A minibinder against KdsC

The binder covered a helix, neighboring strands and their loops on the bacterial enzyme 3-deoxy-D-manno-octulosonate 8-phosphate phosphatase, KdsC. On this surface, aromatic side chains lay among arginines and glutamates. All structures and outcomes described here came from computation rather than measurement.

Target sequence: MEEKLKSIRWLILDVDGTMTDGGVYLNDHGMETKKFNIKDGAGILLARQAGIEPVILTGRESGCVRHRAKELGIRYVFQNVRDKKRFLLEFFERQGIQKEEAAYLGDDLNDLASMKLVGTAVCPRDAAKTVRNHCQYVLEARGGEGAVREFVEMILKERNVLQSCMEELWG

Starting binder, 83 residues: EDKYERSAKIVKGAREEVLARSGAMTVEEARRELERLLEERLAPLYRDLEASEDPDDKAFLKNLLKLAALVVEDFVPRLRKAR

Predicted starting complex, target first:
Amino acid sequence: MEEKLKSIRWLILDVDGTMTDGGVYLNDHGMETKKFNIKDGAGILLARQAGIEPVILTGRESGCVRHRAKELGIRYVFQNVRDKKRFLLEFFERQGIQKEEAAYLGDDLNDLASMKLVGTAVCPRDAAKTVRNHCQYVLEARGGEGAVREFVEMILKERNVLQSCMEELWG
Amino acid sequence: EDKYERSAKIVKGAREEVLARSGAMTVEEARRELERLLEERLAPLYRDLEASEDPDDKAFLKNLLKLAALVVEDFVPRLRKAR
Repeated sequence: MEEKLKSIRWLILDVDGTMTDGGVYLNDHGMETKKFNIKDGAGILLARQAGIEPVILTGRESGCVRHRAKELGIRYVFQNVRDKKRFLLEFFERQGIQKEEAAYLGDDLNDLASMKLVGTAVCPRDAAKTVRNHCQYVLEARGGEGAVREFVEMILKERNVLQSCMEELWG
Repeated sequence: EDKYERSAKIVKGAREEVLARSGAMTVEEARRELERLLEERLAPLYRDLEASEDPDDKAFLKNLLKLAALVVEDFVPRLRKAR
């Protein structure tokens, strides 16, 4: 029974290894590049259309993330977060978010503590084994290869609103 | 209390207080009151974080400023739903 998917109003997203393939791409000047997936971008627009608020929660700081979030209208962007669990716990308190309203999509061991705070923990196919064993859903897509899009589609299909959200965005 | 607990209490408390009094206010008056309370009550924490040499406190301040603005922005729809 996928009743949990119907309650989701907040989608907490890790970046590296989830929205990206986990690669750290540096040039000789120490400038970092990230590869985001175009399918995930459309997925985030669909989520927002359905009233699901995306939240970026990352321990790193990147101009790439800032630019991507701006393109997609992501309002909740929290970078340089040393203690993700503590930040997320207090974020839920500040916003009045119930555990069942939140999903967390992440890929690595540093996400586990935060995943325990949400009603729906989800990971890409190539997530760490311990993370896969903890999550309610292990997606078919690998990180950076449409995992966010896949999960959003799961939610919107369960709610029977995928078609209407598509029509509102793109006609 | 650490910065997480202080900020959470202040934001939650201010929002709950304004919501509880909102029946005697217009929506815009309630929004402005929330903004005022947040500015007033978060100011000591903002000053502590600005004065800190800890990079984590600097990052937290940046994130908290964003969050406070979003709480006010999202309050109007929340208030109308409650009415």

Binder helix 1 lay along target residues R86 to Q95, while helix 3 ran from target R82 across F78 to R75. Each step altered the running best, and its substitutions were kept only if the variant ranked higher.

The first step, S7A+D56F, ranked far worse than the start. Alanine lacked the hydroxyl that had hydrogen-bonded to target R94, and phenylalanine still lay against target R82 but could not keep the aspartate's salt bridge. Either polar loss may have mattered.

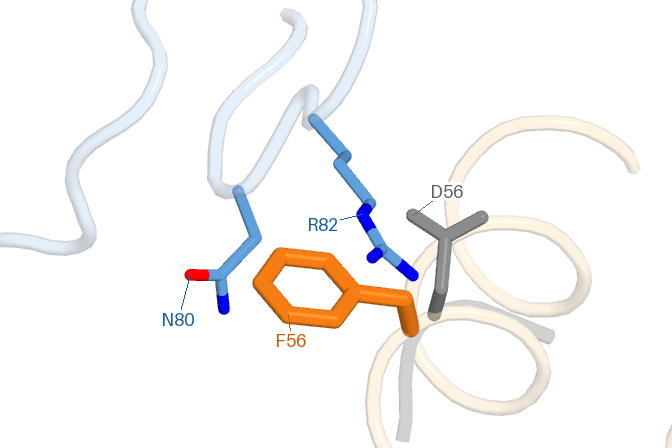
Binder D56F beside target N80 and R82, with the old side chain gray, the new one orange and target residues blue. Each close-up shows one of several predicted models, with close polar atoms joined by dashes; some don't hold up in repeat predictions, and the text doesn't count them.

With L70I+E73H, predicted binding was weaker. Both substitutions loosened contact with target R75: isoleucine rested only on target Y76, and histidine, usually uncharged, gave up the glutamate's salt bridge.

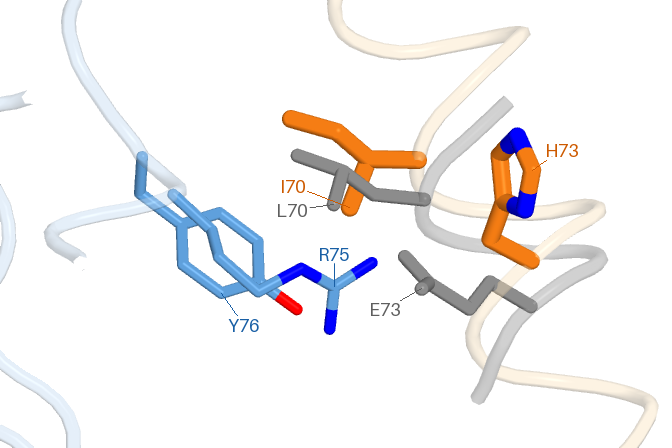
Binder L70I+E73H beside target R75 and Y76.

N63S+K66R was far less likely to bind, by the model. Binder N63 had nestled against target F78 and F87 while hydrogen-bonding to the Q79 backbone, and binder K66 had bonded to the backbone of target V77. The variant could not be placed reliably, so its contacts were unknown.

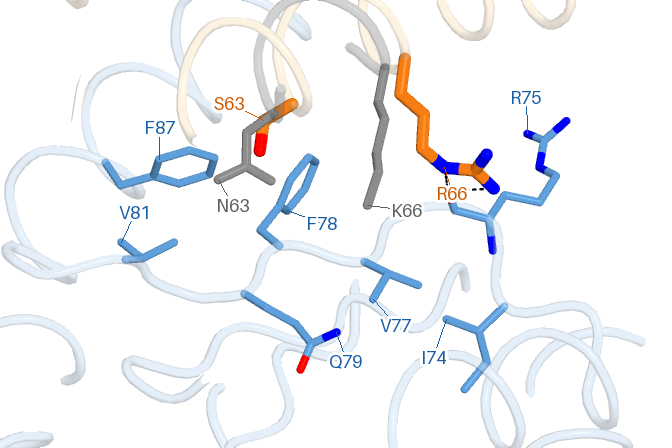
Binder N63S+K66R near target V77, F78, Q79 and F87.

R15S+L70I ranked worse. Serine lost the arginine's hydrogen bond to the target R94 backbone and its contact with Q95, and interactions around target R86 and E90 rearranged. Isoleucine this time touched both target R75 and Y76, which suggested, without isolating it, a cost from shortening binder R15.

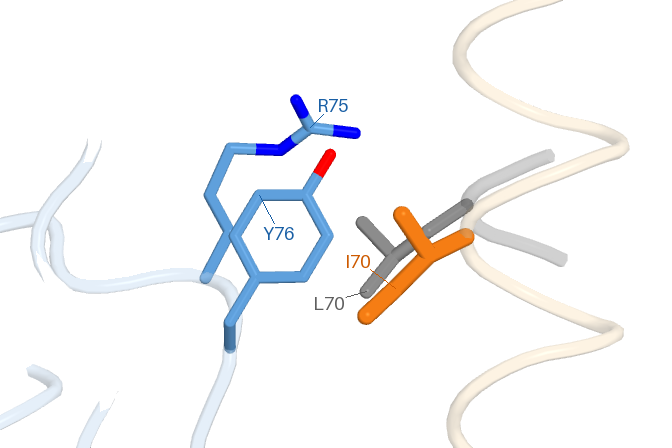
Binder L70I next to target R75 and Y76.

E33Y+L67D was expected to enhance affinity greatly and became the running best. Binder position 33, on helix 2, made no lasting target contact before or after. On helix 3, aspartate kept the leucine's contact with target F78 and F91, while adding a salt bridge to R94 and a hydrogen bond to Q95. A carboxylate plausibly suited this polar rim of the aromatic patch, although neither substitution was tested alone. Elsewhere, binder F60 settled against target F87 and binder R15 reached the target E93 backbone, while binder R78 lost its bond to the target Q95 backbone.

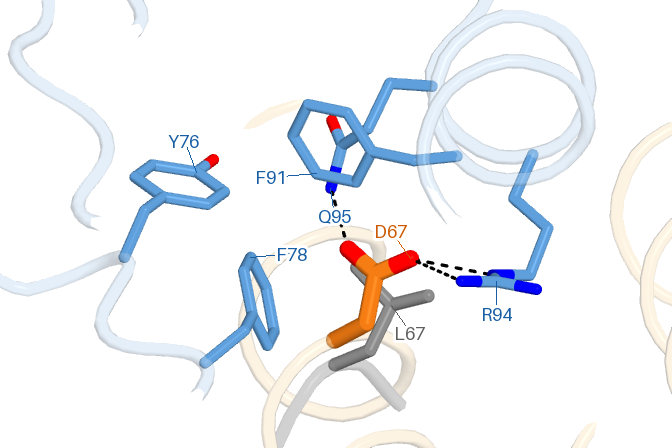
Binder L67D among target F78, F91, R94 and Q95.

On this new background, N63D+E73S made the modelled interface deteriorate sharply. Aspartate still touched target F78 and F87 but lost the hydrogen bond to the Q79 backbone, probably because it lacked the amide's donor group. Serine also forfeited the salt bridge to target R75.

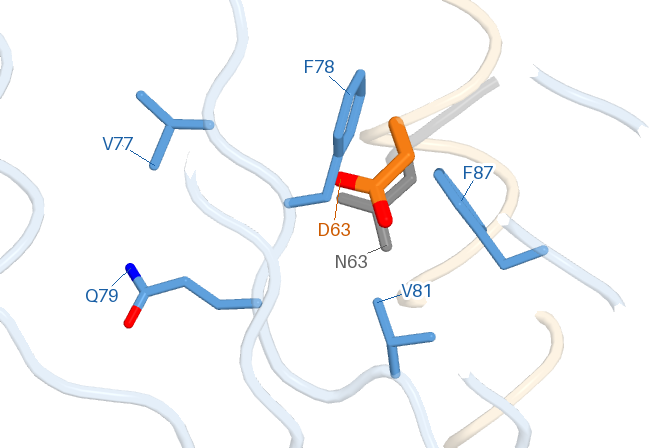
Binder N63D beside target F78, Q79 and F87.

Predicted binding was much weaker for L70V+R78E, which had no dependable pose. Binder L70 had covered target R75 and Y76, while binder R78 had touched target W10, bonded to Y76 and Q95, and paired with E53. Reversing its charge may have turned that pairing into repulsion.

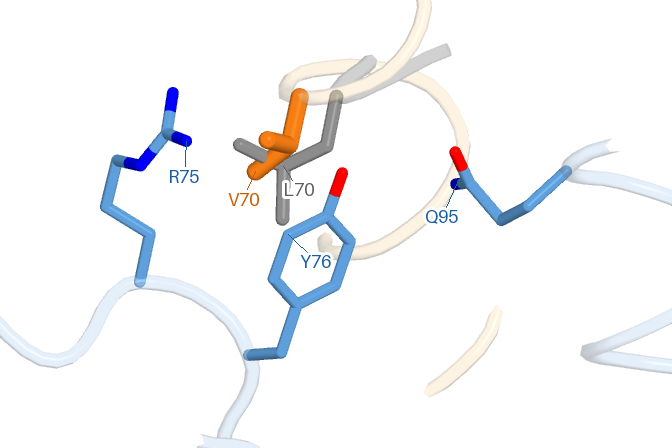
Binder L70V near target R75, Y76 and Q95.

A8M+D74L ranked far worse, and its placement was uncertain. Binder A8 had sat against target E90, where methionine may have been too bulky. Leucine could supply neither the salt bridge to target R75 nor the hydrogen bond to Y76 that binder D74 had made.

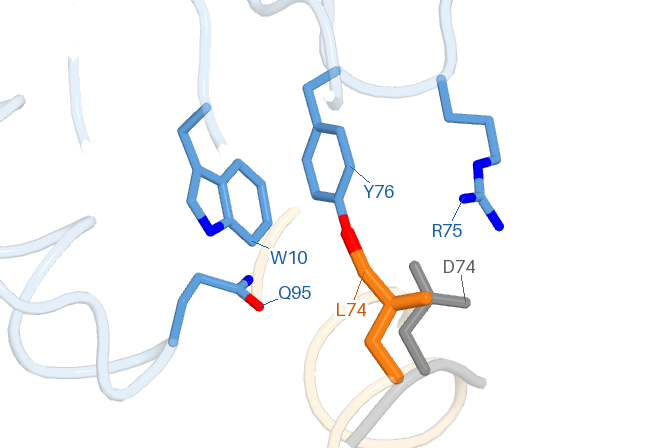
Binder D74L among target W10, R75, Y76 and Q95.

The model judged D56G+N63L much less likely to bind and found no convincing arrangement for it. Glycine removed the charge that had paired with target R82. Leucine, though close to asparagine in size, had no side-chain group to hydrogen-bond with the target Q79 backbone.

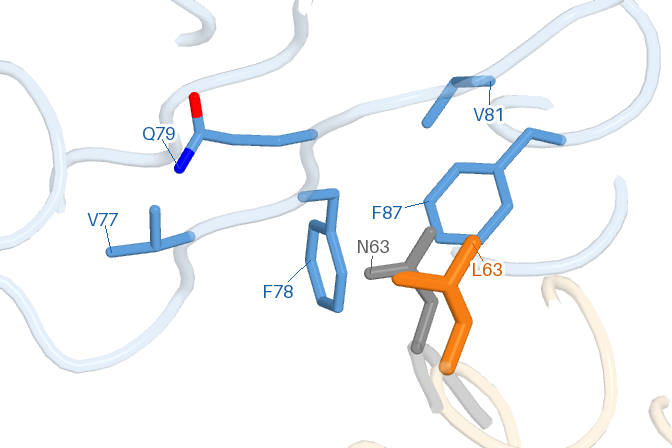
Binder N63L beside target F78, Q79 and F87.

E5D+F60V was expected to reduce affinity substantially. Binder E5 had only grazed target R86, whereas the shorter aspartate sat near the like charge of target E90. Valine lost the aromatic contact with target F87, and the hydrogen bond from binder S7 to target R94 also disappeared.

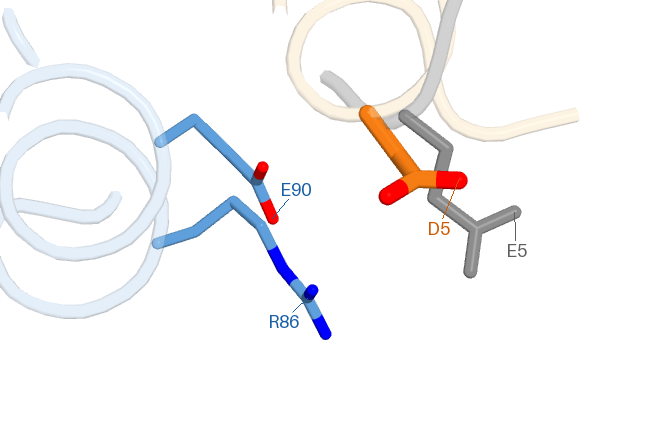
Binder E5D near target R86 and E90.

With K66E+D67N, the modelled interface deteriorated markedly. Glutamate exchanged a hydrogen bond to the target V77 backbone for a salt bridge to target R66. Asparagine kept contact with target F78 but lost F91, R94 and Q95. This fitted a role for negative charge at binder position 67, though the neighboring reversal could also have contributed.

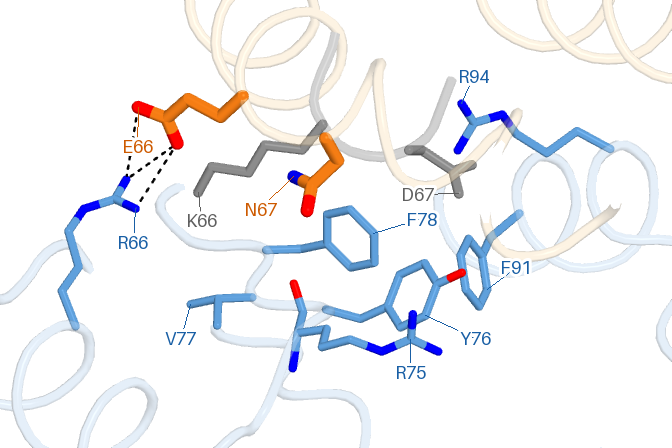
Binder K66E+D67N among target R66, V77, F78, F91 and R94.

E5K+L64Q ranked far below the running best and gave no trustworthy pose. Lysine may have been repelled by target R86, while glutamine put a polar amide where leucine had leaned on target R94.

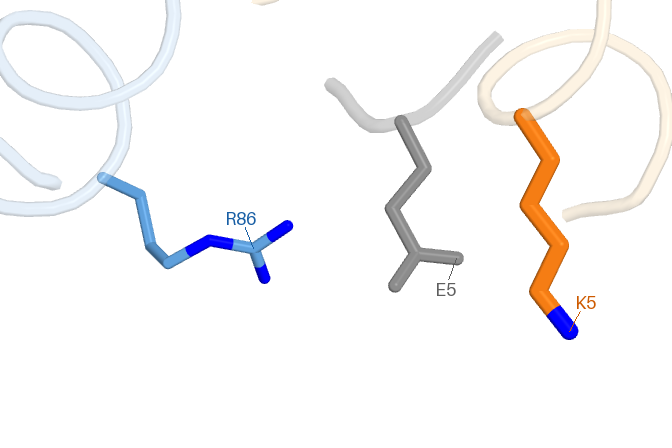
Binder E5K near target R86, with the variant laid onto the earlier design's pose.

V11F+K12R gave much weaker predicted binding. The direct contacts did not explain this, since phenylalanine still touched target R94 and arginine still paired with target E93. The added bulk may have disturbed the fit nearby, as binder S7 and R15 lost interactions with target R94, and binder F60 left target F87.

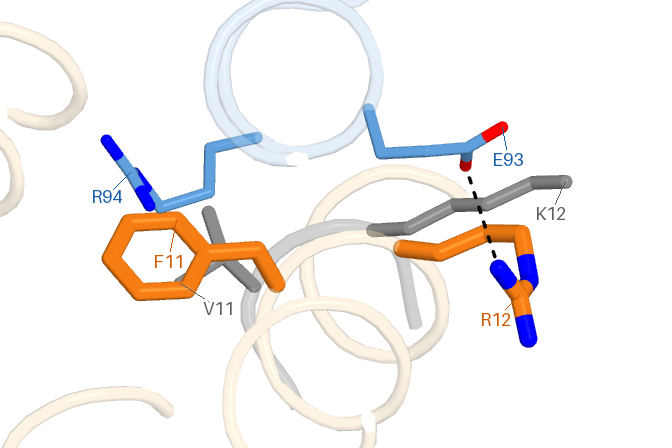
Binder V11F+K12R beside target E93 and R94.

R15Y+L70E was far less likely to bind, by the model, and could not be positioned with confidence. Tyrosine was probably unable to reproduce the arginine's hydrogen bonds to the backbone of target E93 and R94. Glutamate offered a charge to target R75 but less nonpolar surface to lay against it and Y76.

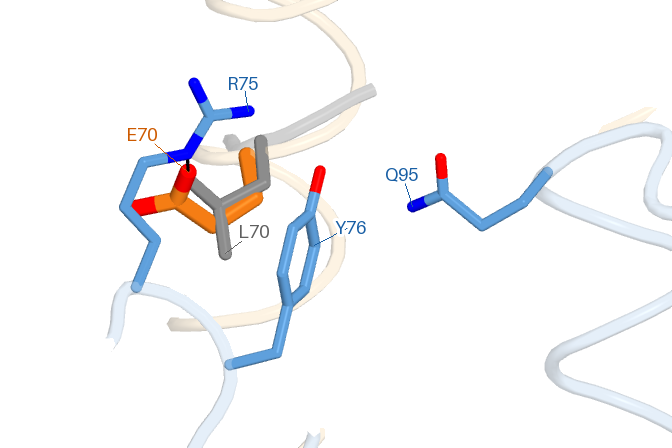
Binder L70E near target R75, Y76 and Q95.

Y4M+V71E was expected to reduce affinity greatly. It removed the ring that had spanned target R86, F87 and E90, and put a charge where valine had met target Q95. With no reliable structure for the variant, the cause remained open.

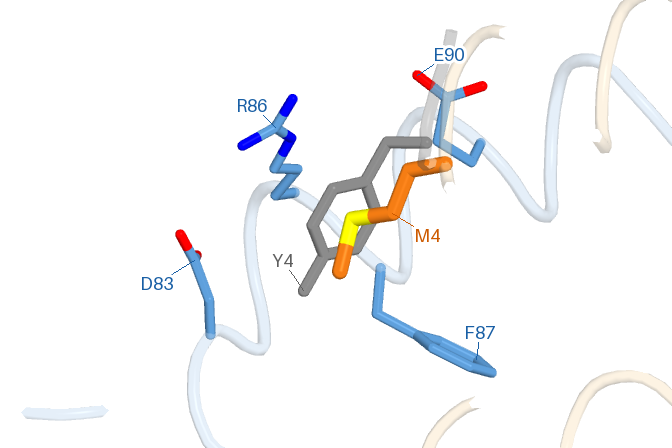
Binder Y4M among target D83, R86, F87 and E90.

P44E+V71I ranked better and became the running best. Isoleucine kept the valine's contact with target Q95 and also reached R94, against which binder R15 no longer packed. The extra carbon may have filled this space better. Binder position 44 had no persistent target contact, but replacing proline could have steadied helix 2, so neither substitution could take sole credit.

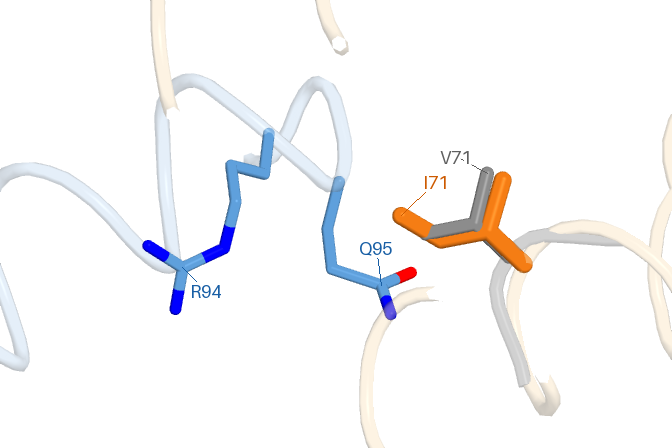
Binder V71I beside target R94 and Q95.

Against that design, A8L+D54N had much weaker predicted binding. Leucine extended beyond target E90 to E93 and R94, yet binder S7 and R15 lost hydrogen bonds to that helix and binder F60 parted from target F87, suggesting crowding. In the binder loop, asparagine gave up a salt bridge to target R82.

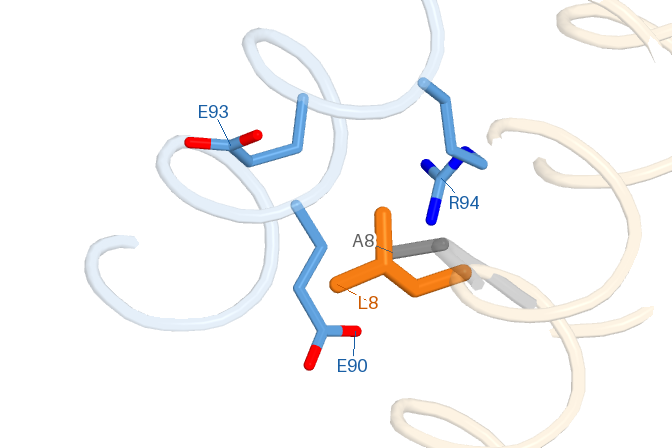
Binder A8L beside target E90, E93 and R94.

A8Q+V11Q ranked far worse and yielded no well-defined complex. The compact, nonpolar binder residues A8 and V11 had rested on target E90 and R94, respectively, and longer polar side chains may not have fitted between the helices.

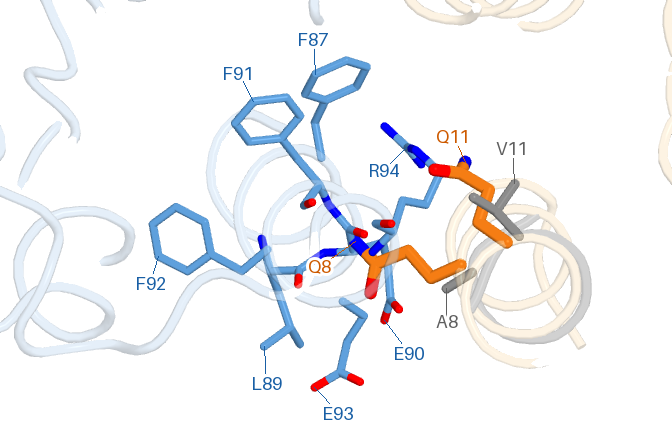
Binder A8Q+V11Q near target E90, F91, E93 and R94, with the variant laid onto the earlier design's pose.

The best design overall carried E33Y+P44E+L67D+V71I. It ranked far better than the start, and its interface was predicted with confidence.

Final binder: EDKYERSAKIVKGAREEVLARSGAMTVEEARRYLERLLEERLAELYRDLEASEDPDDKAFLKNLLKDAALIVEDFVPRLRKAR

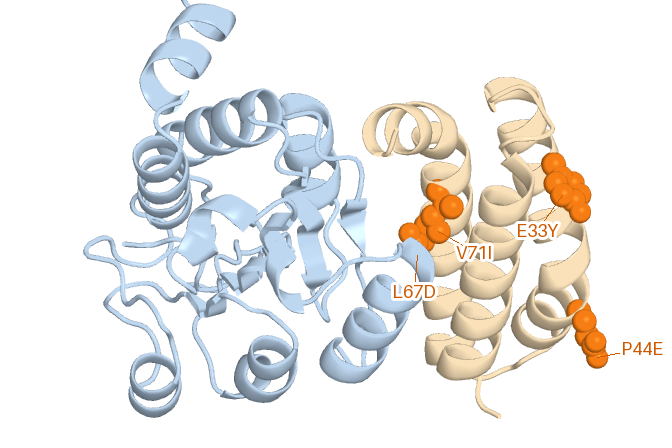
The final complex, with the target pale blue, the binder pale orange and the side chains of E33Y+P44E+L67D+V71I as orange spheres.

The predictions favored a binder that covered the target's aromatic patch while satisfying its polar rim. At the center, this meant aspartate at binder position 67 and isoleucine at 71, both facing target R94 and Q95, with the amide of binder N63 bonded to the target Q79 backbone. The binder's aromatic Y4 and F60 met target F87, its L64 and L70 supplied nonpolar packing, and its compact S7, A8 and V11 fitted against the target helix. Around the edge, the preferred binder residues were acids at 54 and 56 for target R82, acids at 73 and 74 for target R75, and hydrogen-bonding arginines at 15 and 78.

Because substitutions came in pairs, these preferences remained inferences. The predictions argued against adding bulk at binder positions 8 and 11, removing the hydrogen-bond donor at 63, neutralizing the acids that faced target arginines, and bringing like charges toward target R86 or E90.